Mutating a nanobody against an anti-sigma factor antagonist

The target was a bacterial anti-sigma factor antagonist: MLNGDSIMEEKQINFTEKDINEVTVMCIKDERLDSRISHLYKQEFVKMKDAGIHDVVVDLSDVDFIDSSGLGSLLLGRRLFTADEGDLRIVGAHEKVSKMFEIAKLDRVFEFFDDLDSAVESFNEADV

The starting nanobody, numbered sequentially along its chain, was: EVQLVESGGGLVQAGGSLRLSCVASGIIISIHILAWYRQPPGNERDWVATIIEDFTNYADSVKGRFTVSRDNAKNTLYLQMNSLEPEDTATYYCWDLDTDIWGQGTLVTVSS

This is the structural model for those sequences.
Amino acid sequence: MLNGDSIMEEKQINFTEKDINEVTVMCIKDERLDSRISHLYKQEFVKMKDAGIHDVVVDLSDVDFIDSSGLGSLLLGRRLFTADEGDLRIVGAHEKVSKMFEIAKLDRVFEFFDDLDSAVESFNEADV
Amino acid sequence: EVQLVESGGGLVQAGGSLRLSCVASGIIISIHILAWYRQPPGNERDWVATIIEDFTNYADSVKGRFTVSRDNAKNTLYLQMNSLEPEDTATYYCWDLDTDIWGQGTLVTVSS
Repeated sequence: MLNGDSIMEEKQINFTEKDINEVTVMCIKDERLDSRISHLYKQEFVKMKDAGIHDVVVDLSDVDFIDSSGLGSLLLGRRLFTADEGDLRIVGAHEKVSKMFEIAKLDRVFEFFDDLDSAVESFNEADV
Repeated sequence: EVQLVESGGGLVQAGGSLRLSCVASGIIISIHILAWYRQPPGNERDWVATIIEDFTNYADSVKGRFTVSRDNAKNTLYLQMNSLEPEDTATYYCWDLDTDIWGQGTLVTVSS
């Protein structure tokens, strides 16, 4: 019978979203961005694209761990937004998470920022 | 247990082509970051290419000549190497980021 009802909770994600100067900021509140939930974040990025959102900042300040699946979800988001001449830019990645981007050779694929204001303002400089 | 097994290496003349394979077991390659590295004789391992789902990235030295791809049904990663140069001579390794597991390598020798 059903004995793993608590096992099914891993299908939920926790994030907040706000707009700053027409840039959508997604603050991921899950401590682990991994295979248990990465597909749900992919779905969120698809929803954003379908809603016409293409200038996105992902705040990873609360994220302590990321694996291939998590990195893959961010790459999907970036691909979706760059197809609409936007981007997915990263703020708040701590040392351990930043190192995963480097190891994966994705450190030159994404743009990284130390603070949210710089990340948001970067979308105004895309004319060059 | 996670295993990566490379094959397809050999001797080829400059300008030629080879296709390397990396058969994975114990992981589902469609959701993993996988990479090709190579170690030229007497040198350190150098990054060649990375693949995540449909995303690919290449070292400048191989861009336009090498193509990484995968067959999810066969759980196999490929490296198509065209316009080979003597400088491409190396042992080629497949690597999985999440497990930090390497294959045993397959030797590619490009003669002039």

All structures and binding outcomes here came from prediction, and none was measured.

Candidate 1. It seemed that phenylalanine in place of Ile33, in CDR1 of the starting template, was favorable to predicted binding. Both residues made a backbone hydrogen bond to the target's Ser68 and packed against Ser68 and Ala104, but the ring reached Leu106 instead of Leu71. The binder's Ile52 shifted from Leu75 and Leu106 to Ser68, and its Leu97 left Ala104. A large nonpolar side chain plausibly suited these helical, mostly hydrophobic surroundings, though the exchange of contacts did not clearly explain the gain. This candidate became the template.

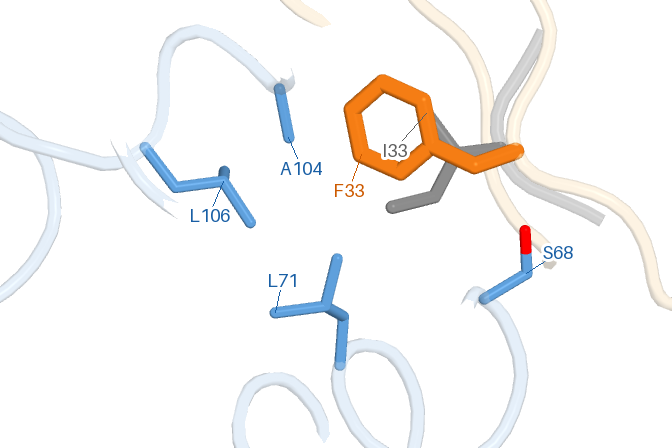
Phenylalanine (orange) in place of Ile33 (gray), with the target's Ser68, Leu71, Ala104 and Leu106 in blue. These views use one predicted model apiece and draw its polar contacts as dashes; the description keeps to bonds found in a majority of the models.

Candidate 2. The binder was modified with asparagine in place of Phe55 (CDR2) and glycine in place of Asp98 (CDR3), and its predicted affinity fell sharply. No reliable bound arrangement emerged. In the template, Phe55 had covered the target's Leu75, Leu106 and Val109, while Asp98 had hydrogen-bonded to Ser68. Losing either the hydrophobic cover or the polar anchor could have been responsible.

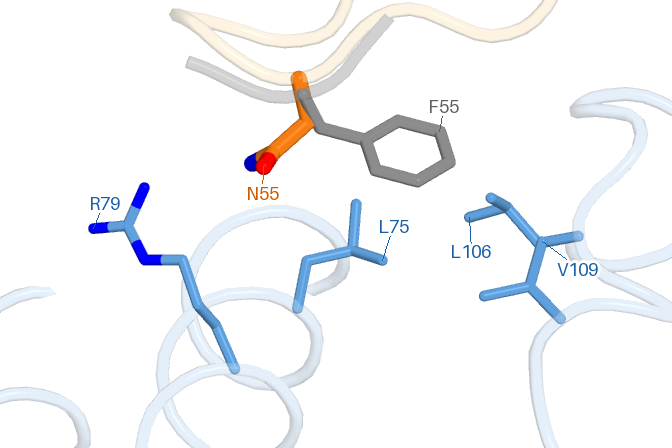
Asparagine in place of Phe55, overlaid on the earlier design's pose, with the target's Leu75, Arg79, Leu106 and Val109.

Candidate 3. Relative to the template, alanine in place of Ile52 (CDR2) and phenylalanine in place of Leu97 (CDR3) left the modelled association about the same. Ala52 lost the contact with the target's Ser68. Phe97 extended beyond Met100 to Asp67, Leu71, Ile103 and Ala104, and the binder's Phe33 gained Leu71 and Leu75. The mutations may have offset each other, but broader contact brought no net benefit, and the template was kept.

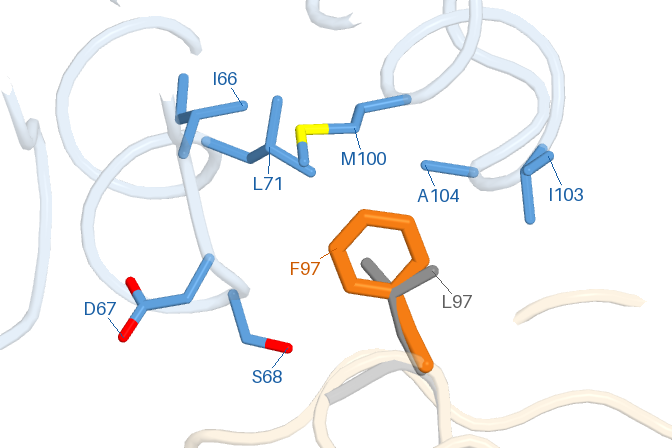
Phenylalanine in place of Leu97, with target residues including Asp67, Leu71, Met100, Ile103 and Ala104.

Candidate 4. With tyrosine in place of Trp95 and phenylalanine in place of Leu97, both in CDR3, predicted binding was much weaker than for the template. Tyr95 did not maintain tryptophan's contact with the target's Ile103, and Phe97 lay against Ile103 and Ala104 rather than Met100. The binder's Phe33 and Asp98 each lost a hydrogen bond to Ser68. Since candidate 3 had tolerated Phe97, suspicion fell on the smaller ring at 95, although that mutation was never tested alone.

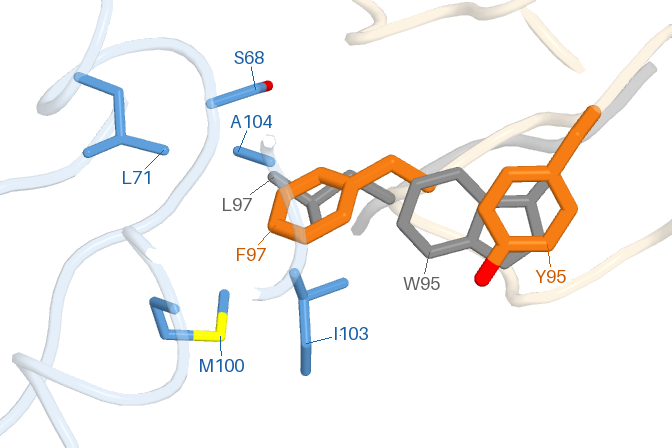
Tyrosine in place of Trp95 and phenylalanine in place of Leu97, near the target's Met100, Ile103 and Ala104.

Candidate 5. Carrying glycine in place of Ile31 (CDR1) and methionine in place of Phe55, the nanobody was predicted to bind far more weakly than the template. Ile31 had only grazed the target's Ser68 and Ser69, and glycine still brushed Ser68. Met55 kept Leu75 but lost Leu106 and Val109. A flexible chain may have covered this patch less well than a ring, while glycine may have loosened CDR1.

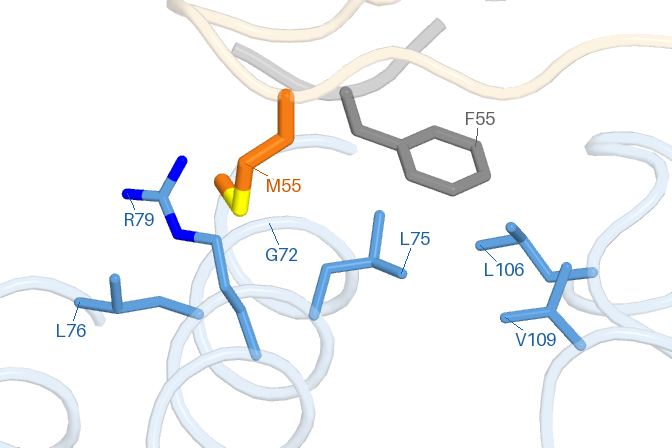
Methionine in place of Phe55, with the target's Leu75, Arg79, Leu106 and Val109.

Candidate 6. In silico, the variant with tryptophan in place of Phe33 was on par with the template in affinity. Trp33 kept the backbone hydrogen bond and the packing against the target's Ser68 and Ala104, but lost Leu106, while the binder's Ile52 gained Gly72. The site apparently accepted a larger ring without rewarding it, and Phe33 stayed.

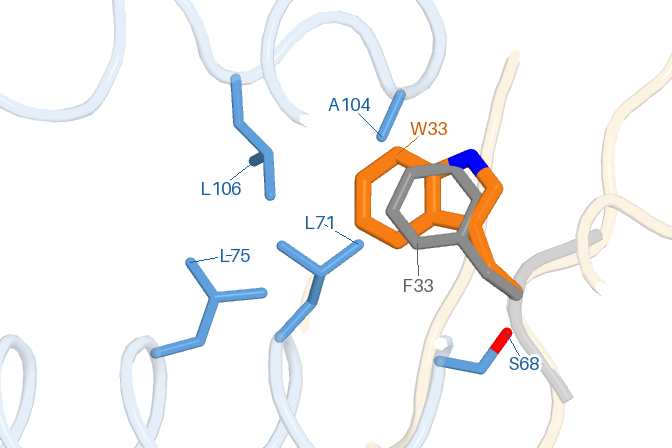
Tryptophan in place of Phe33, with the target's Ser68, Leu71, Leu75, Ala104 and Leu106.

Candidate 7. Leucine in place of Ile31 seemed inconsequential for predicted binding. Both isomers only skimmed the target's Ser68 and Ser69, as suited a position at the edge of the interface. The salt bridge from the binder's Asp54 to the target's Arg79 disappeared without evident cost. The template was unchanged.

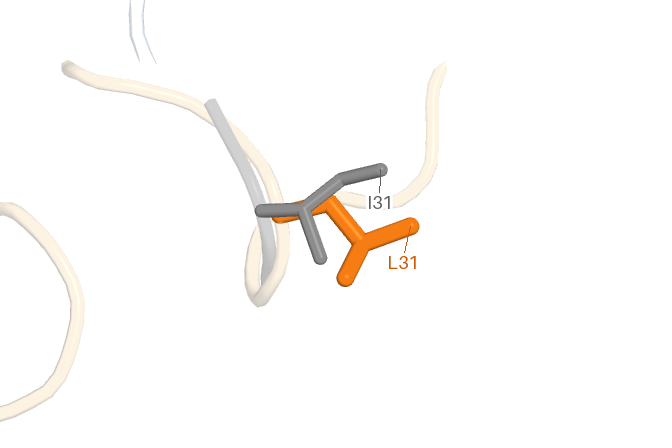
Leucine in place of Ile31, with no target residue near enough to be drawn.

Candidate 8. The binder was modified with arginine in place of Phe33 and leucine in place of Ile52, and its computed affinity dropped steeply. The complex could not be modelled with confidence. Arginine would have brought a charge to where phenylalanine had met the target's Ala104 and Leu106, a likely penalty, but a contribution from the differently branched Leu52 could not be excluded.

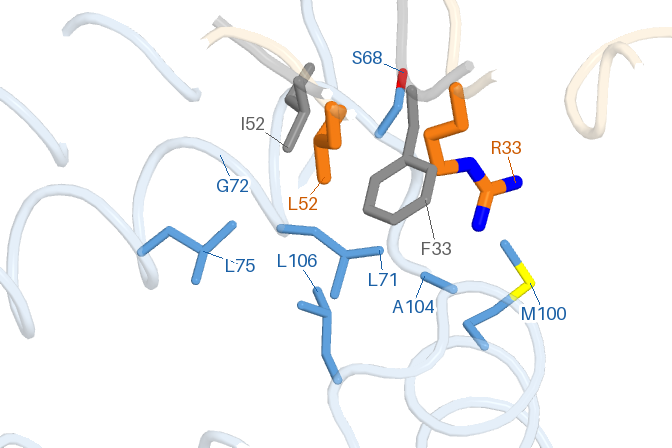
Arginine in place of Phe33 and leucine in place of Ile52, with the target's Ser68, Leu75, Ala104 and Leu106.

Candidate 9. Relative to the template, isoleucine in place of Phe33 and leucine in place of Asn57 (CDR2) strengthened the predicted association. Ile33 returned from the target's Leu106 to Leu71. The binder's Ile52 regained Leu75 and Leu106, and Leu97 regained Ala104, though Phe55 left Leu106. Leu57 packed against the target's loop residue Lys105 and against Val109, which asparagine had merely brushed. This candidate differed from the starting nanobody only by Leu57, so that residue accounted for the gain over the start, probably by burying valine and the hydrocarbon part of lysine. It became the template.

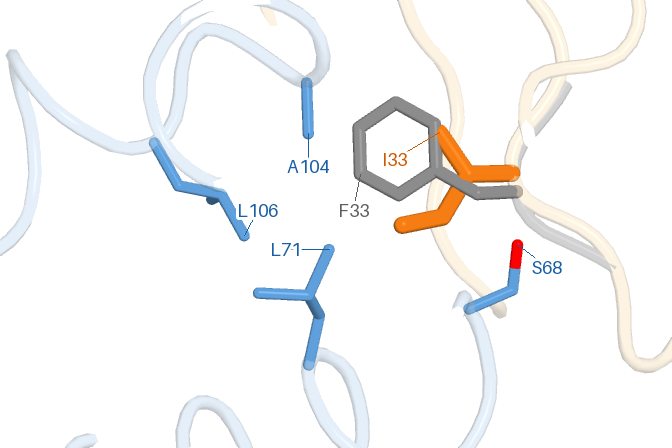
Isoleucine in place of Phe33, with the target's Ser68, Leu71, Ala104 and Leu106.

Candidate 10. With alanine in place of Ile31 and valine in place of Ile52, modelled binding was stronger than for the template. Ala31 remained marginal to the target's Ser68 and Ser69. Val52 kept Leu75 and released Leu106, while the binder's Phe55 gained contact with Arg79. Smaller side chains may have let the loops settle more comfortably, but neither mutation could be credited separately. Both were carried forward in the new template.

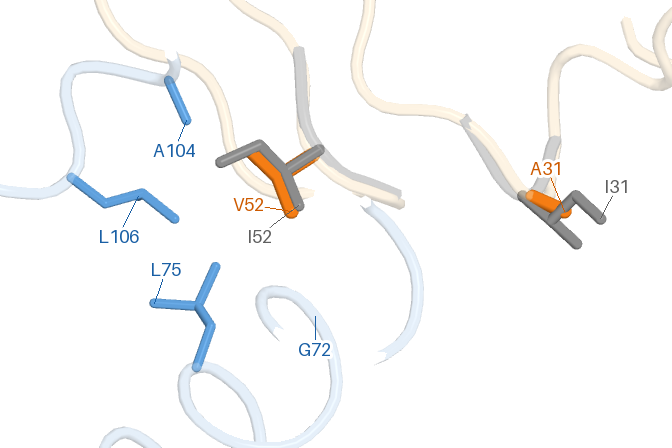
Alanine in place of Ile31 and valine in place of Ile52, with the target's Gly72, Leu75, Ala104 and Leu106.

Candidate 11. Carrying isoleucine in place of Leu97, the nanobody was probably a weaker binder than the template in the prediction. Leucine had spanned the target's Met100, Ile103 and Ala104, whereas isoleucine held only Ile103. The binder's Ile33 lost its hydrogen bond to Ser68, Phe55 traded Val109 for Leu76, and Leu57 gained Leu106. Branching nearer the backbone seemed to fit this helix less well, so Leu97 stayed.

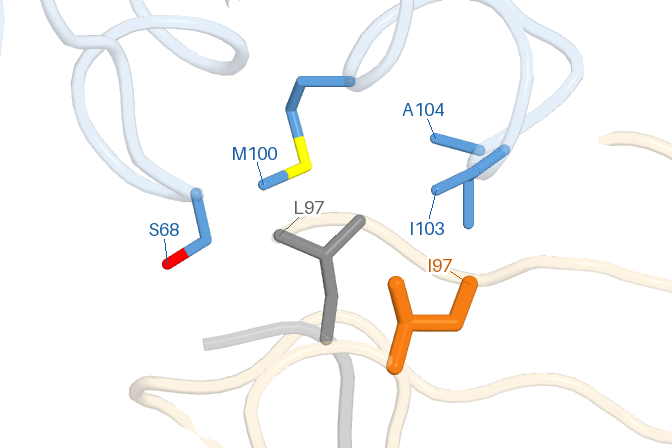
Isoleucine in place of Leu97, with the target's Ser68, Met100, Ile103 and Ala104.

Candidate 12. In silico, the affinity of the variant with asparagine in place of Ile33 declined greatly. Asn33 still touched the target's Ser68 but lost the backbone hydrogen bond, along with Leu71 and Ala104. The binder's Leu97 left Met100, and Asp98 lost its bond to the Ser68 backbone. A new salt bridge from the binder's Asp60 to the target's Arg108 did not compensate. With isoleucine, phenylalanine and tryptophan all tolerated, the position appeared to need hydrophobic bulk.

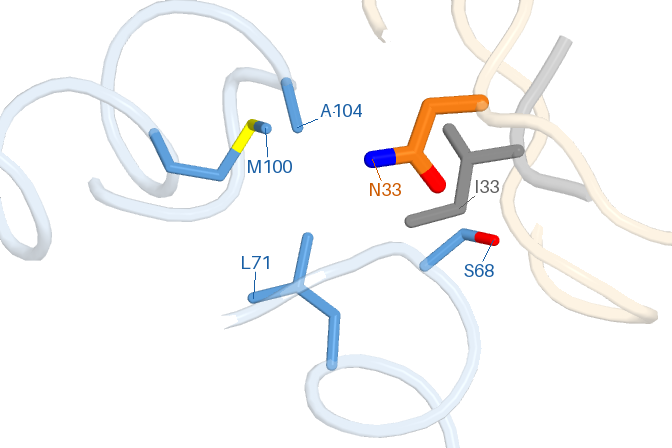
Asparagine in place of Ile33, with the target's Ser68, Leu71, Met100 and Ala104.

Candidate 13. It seemed that arginine in place of Phe55 was unfavorable to predicted binding. Its long chain still lay against the target's Leu75 and Val109, but it lost Arg79 and brought a positive charge close to Arg78. Repulsion and the missing ring probably outweighed a new contact between the binder's Glu53 and the target's Gly72. Phe55 was retained.

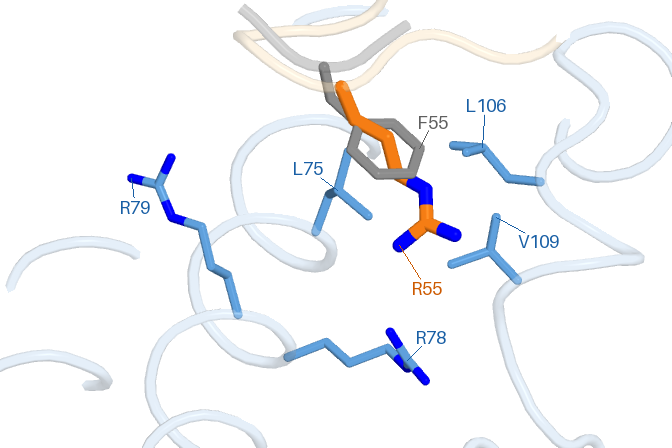
Arginine in place of Phe55, with the target's Leu75, Arg78, Arg79, Leu106 and Val109.

Candidate 14. The binder was modified with leucine in place of Asp98, and its predicted affinity fell a long way. Aspartate had sat near the target's like-charged Asp67, but had hydrogen-bonded to both the side chain and backbone of Ser68. Leucine could make neither bond and rested on Met100 instead. The binder's Ile33 also lost its bond to Ser68, and Phe55 left Val109. Anchoring Ser68 evidently mattered more than relieving the repulsion.

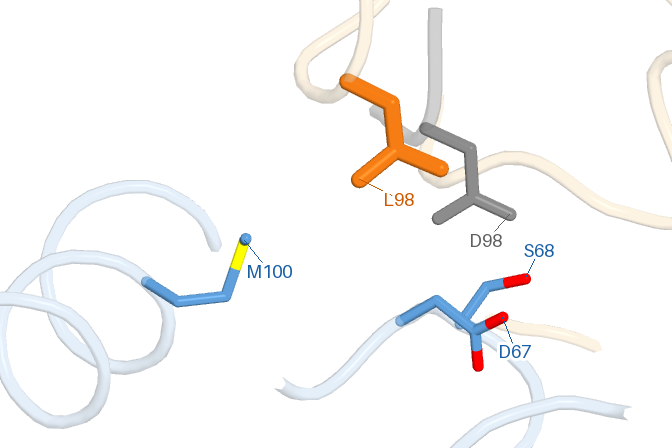
Leucine in place of Asp98, with the target's Asp67, Ser68 and Met100.

Candidate 15. Relative to the template, asparagine in place of Leu97 greatly weakened the computed association. Though similar in size, the amide made only glancing contact with the target's Met100, Ile103 and Ala104, and the binder's neighboring Asp98 lost its bond to the Ser68 backbone. This nonpolar patch presumably offered little in return for stripping water from a polar group.

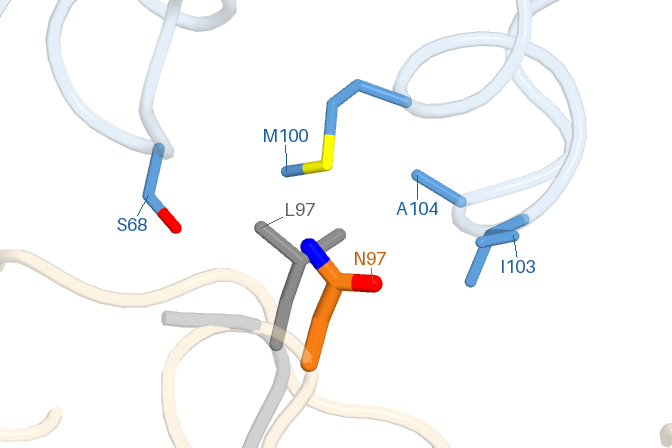
Asparagine in place of Leu97, with the target's Ser68, Met100, Ile103 and Ala104.

Candidate 16. With asparagine in place of both Leu57 and Asp98, predicted binding was far weaker than for the template. Asn57 exchanged packing on the target's Lys105 and Val109 for a hydrogen bond to the Lys105 backbone. Asn98 made no lasting contact, and the binder's Ile33 lost its bond to Ser68. Its framework residue Trp47 left Arg108, while Phe55 moved from Arg79 to Leu106. Both mutations probably contributed, and even aspartate's neutral counterpart did not preserve the anchor here.

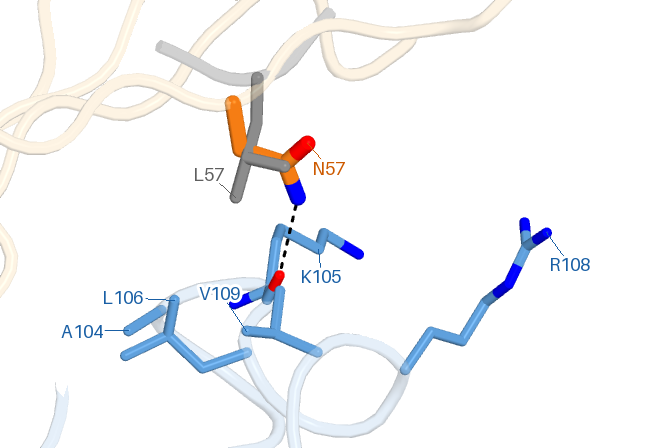
Asparagine in place of Leu57, with the target's Ala104, Lys105, Leu106, Arg108 and Val109.

Candidate 17. Carrying proline in place of Ile33 and arginine in place of Leu57, the nanobody was expected to bind much more weakly than the template. Pro33, which has no backbone NH, lost the hydrogen bond to the target's Ser68 and the packing on Leu71 and Ala104. Arg57 kept Lys105 and Val109 and added a bond to the Lys105 backbone, but the binder's Trp47 left Arg108 and Leu97 left Met100. Proline looked the likelier cause, although arginine also added positive charge to a basic region.

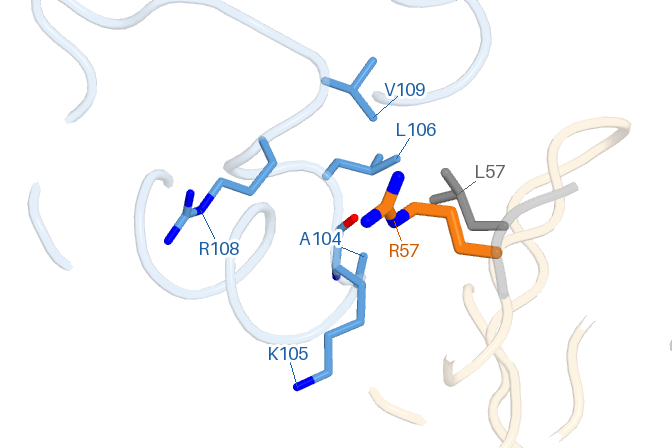
Arginine in place of Leu57, with the target's Ala104, Lys105, Leu106, Arg108 and Val109.

The best design was candidate 10, which differed from the start by Ala31, Val52 and Leu57. It had a confidently modelled interface and was predicted to bind far better than the starting nanobody.

Its sequence was: EVQLVESGGGLVQAGGSLRLSCVASGIIISAHILAWYRQPPGNERDWVATIVEDFTLYADSVKGRFTVSRDNAKNTLYLQMNSLEPEDTATYYCWDLDTDIWGQGTLVTVSS

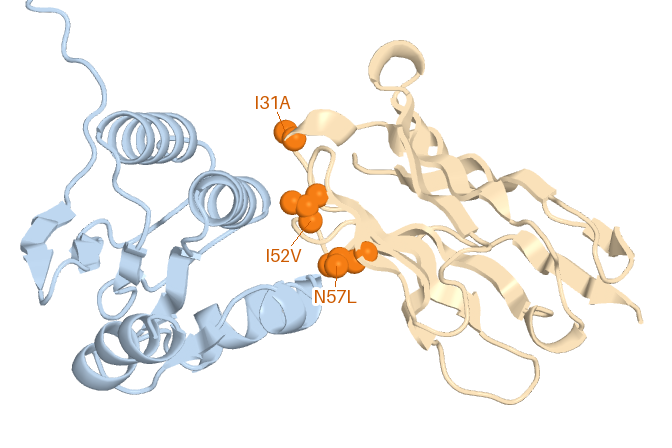
The final complex, with the target in pale blue, the binder in pale orange and the side chains that differ from the start as orange spheres.

Overall, the predictions favored hydrophobic cover of the target's helices, secured by hydrogen bonds to its Ser68 from the binder's Asp98 and the backbone of residue 33. They favored a sizeable nonpolar side chain at binder position 33 against Leu71 and Ala104, phenylalanine at 55 against Leu75, Arg79 and Val109, leucine at 57 against Lys105 and Val109, and leucine at 97 across Met100, Ile103 and Ala104. Trp95 on the target's Ile103 appeared worth keeping, and the smaller Ala31 and Val52 were favored as a pair. The binder's Trp47 packed on Lys105 and Arg108, and its Glu53 and Asp54 formed salt bridges with Lys42 and Arg79, though none of these binder residues was mutated.

The predictions disfavored polar side chains at binder positions 33 and 97, isoleucine at 97, and positive charge at 55 near the target's Arg78. Every candidate that replaced Asp98 fared far worse, despite that residue's closeness to the target's Asp67. New contacts elsewhere did not make up for a weakened hold on Ser68.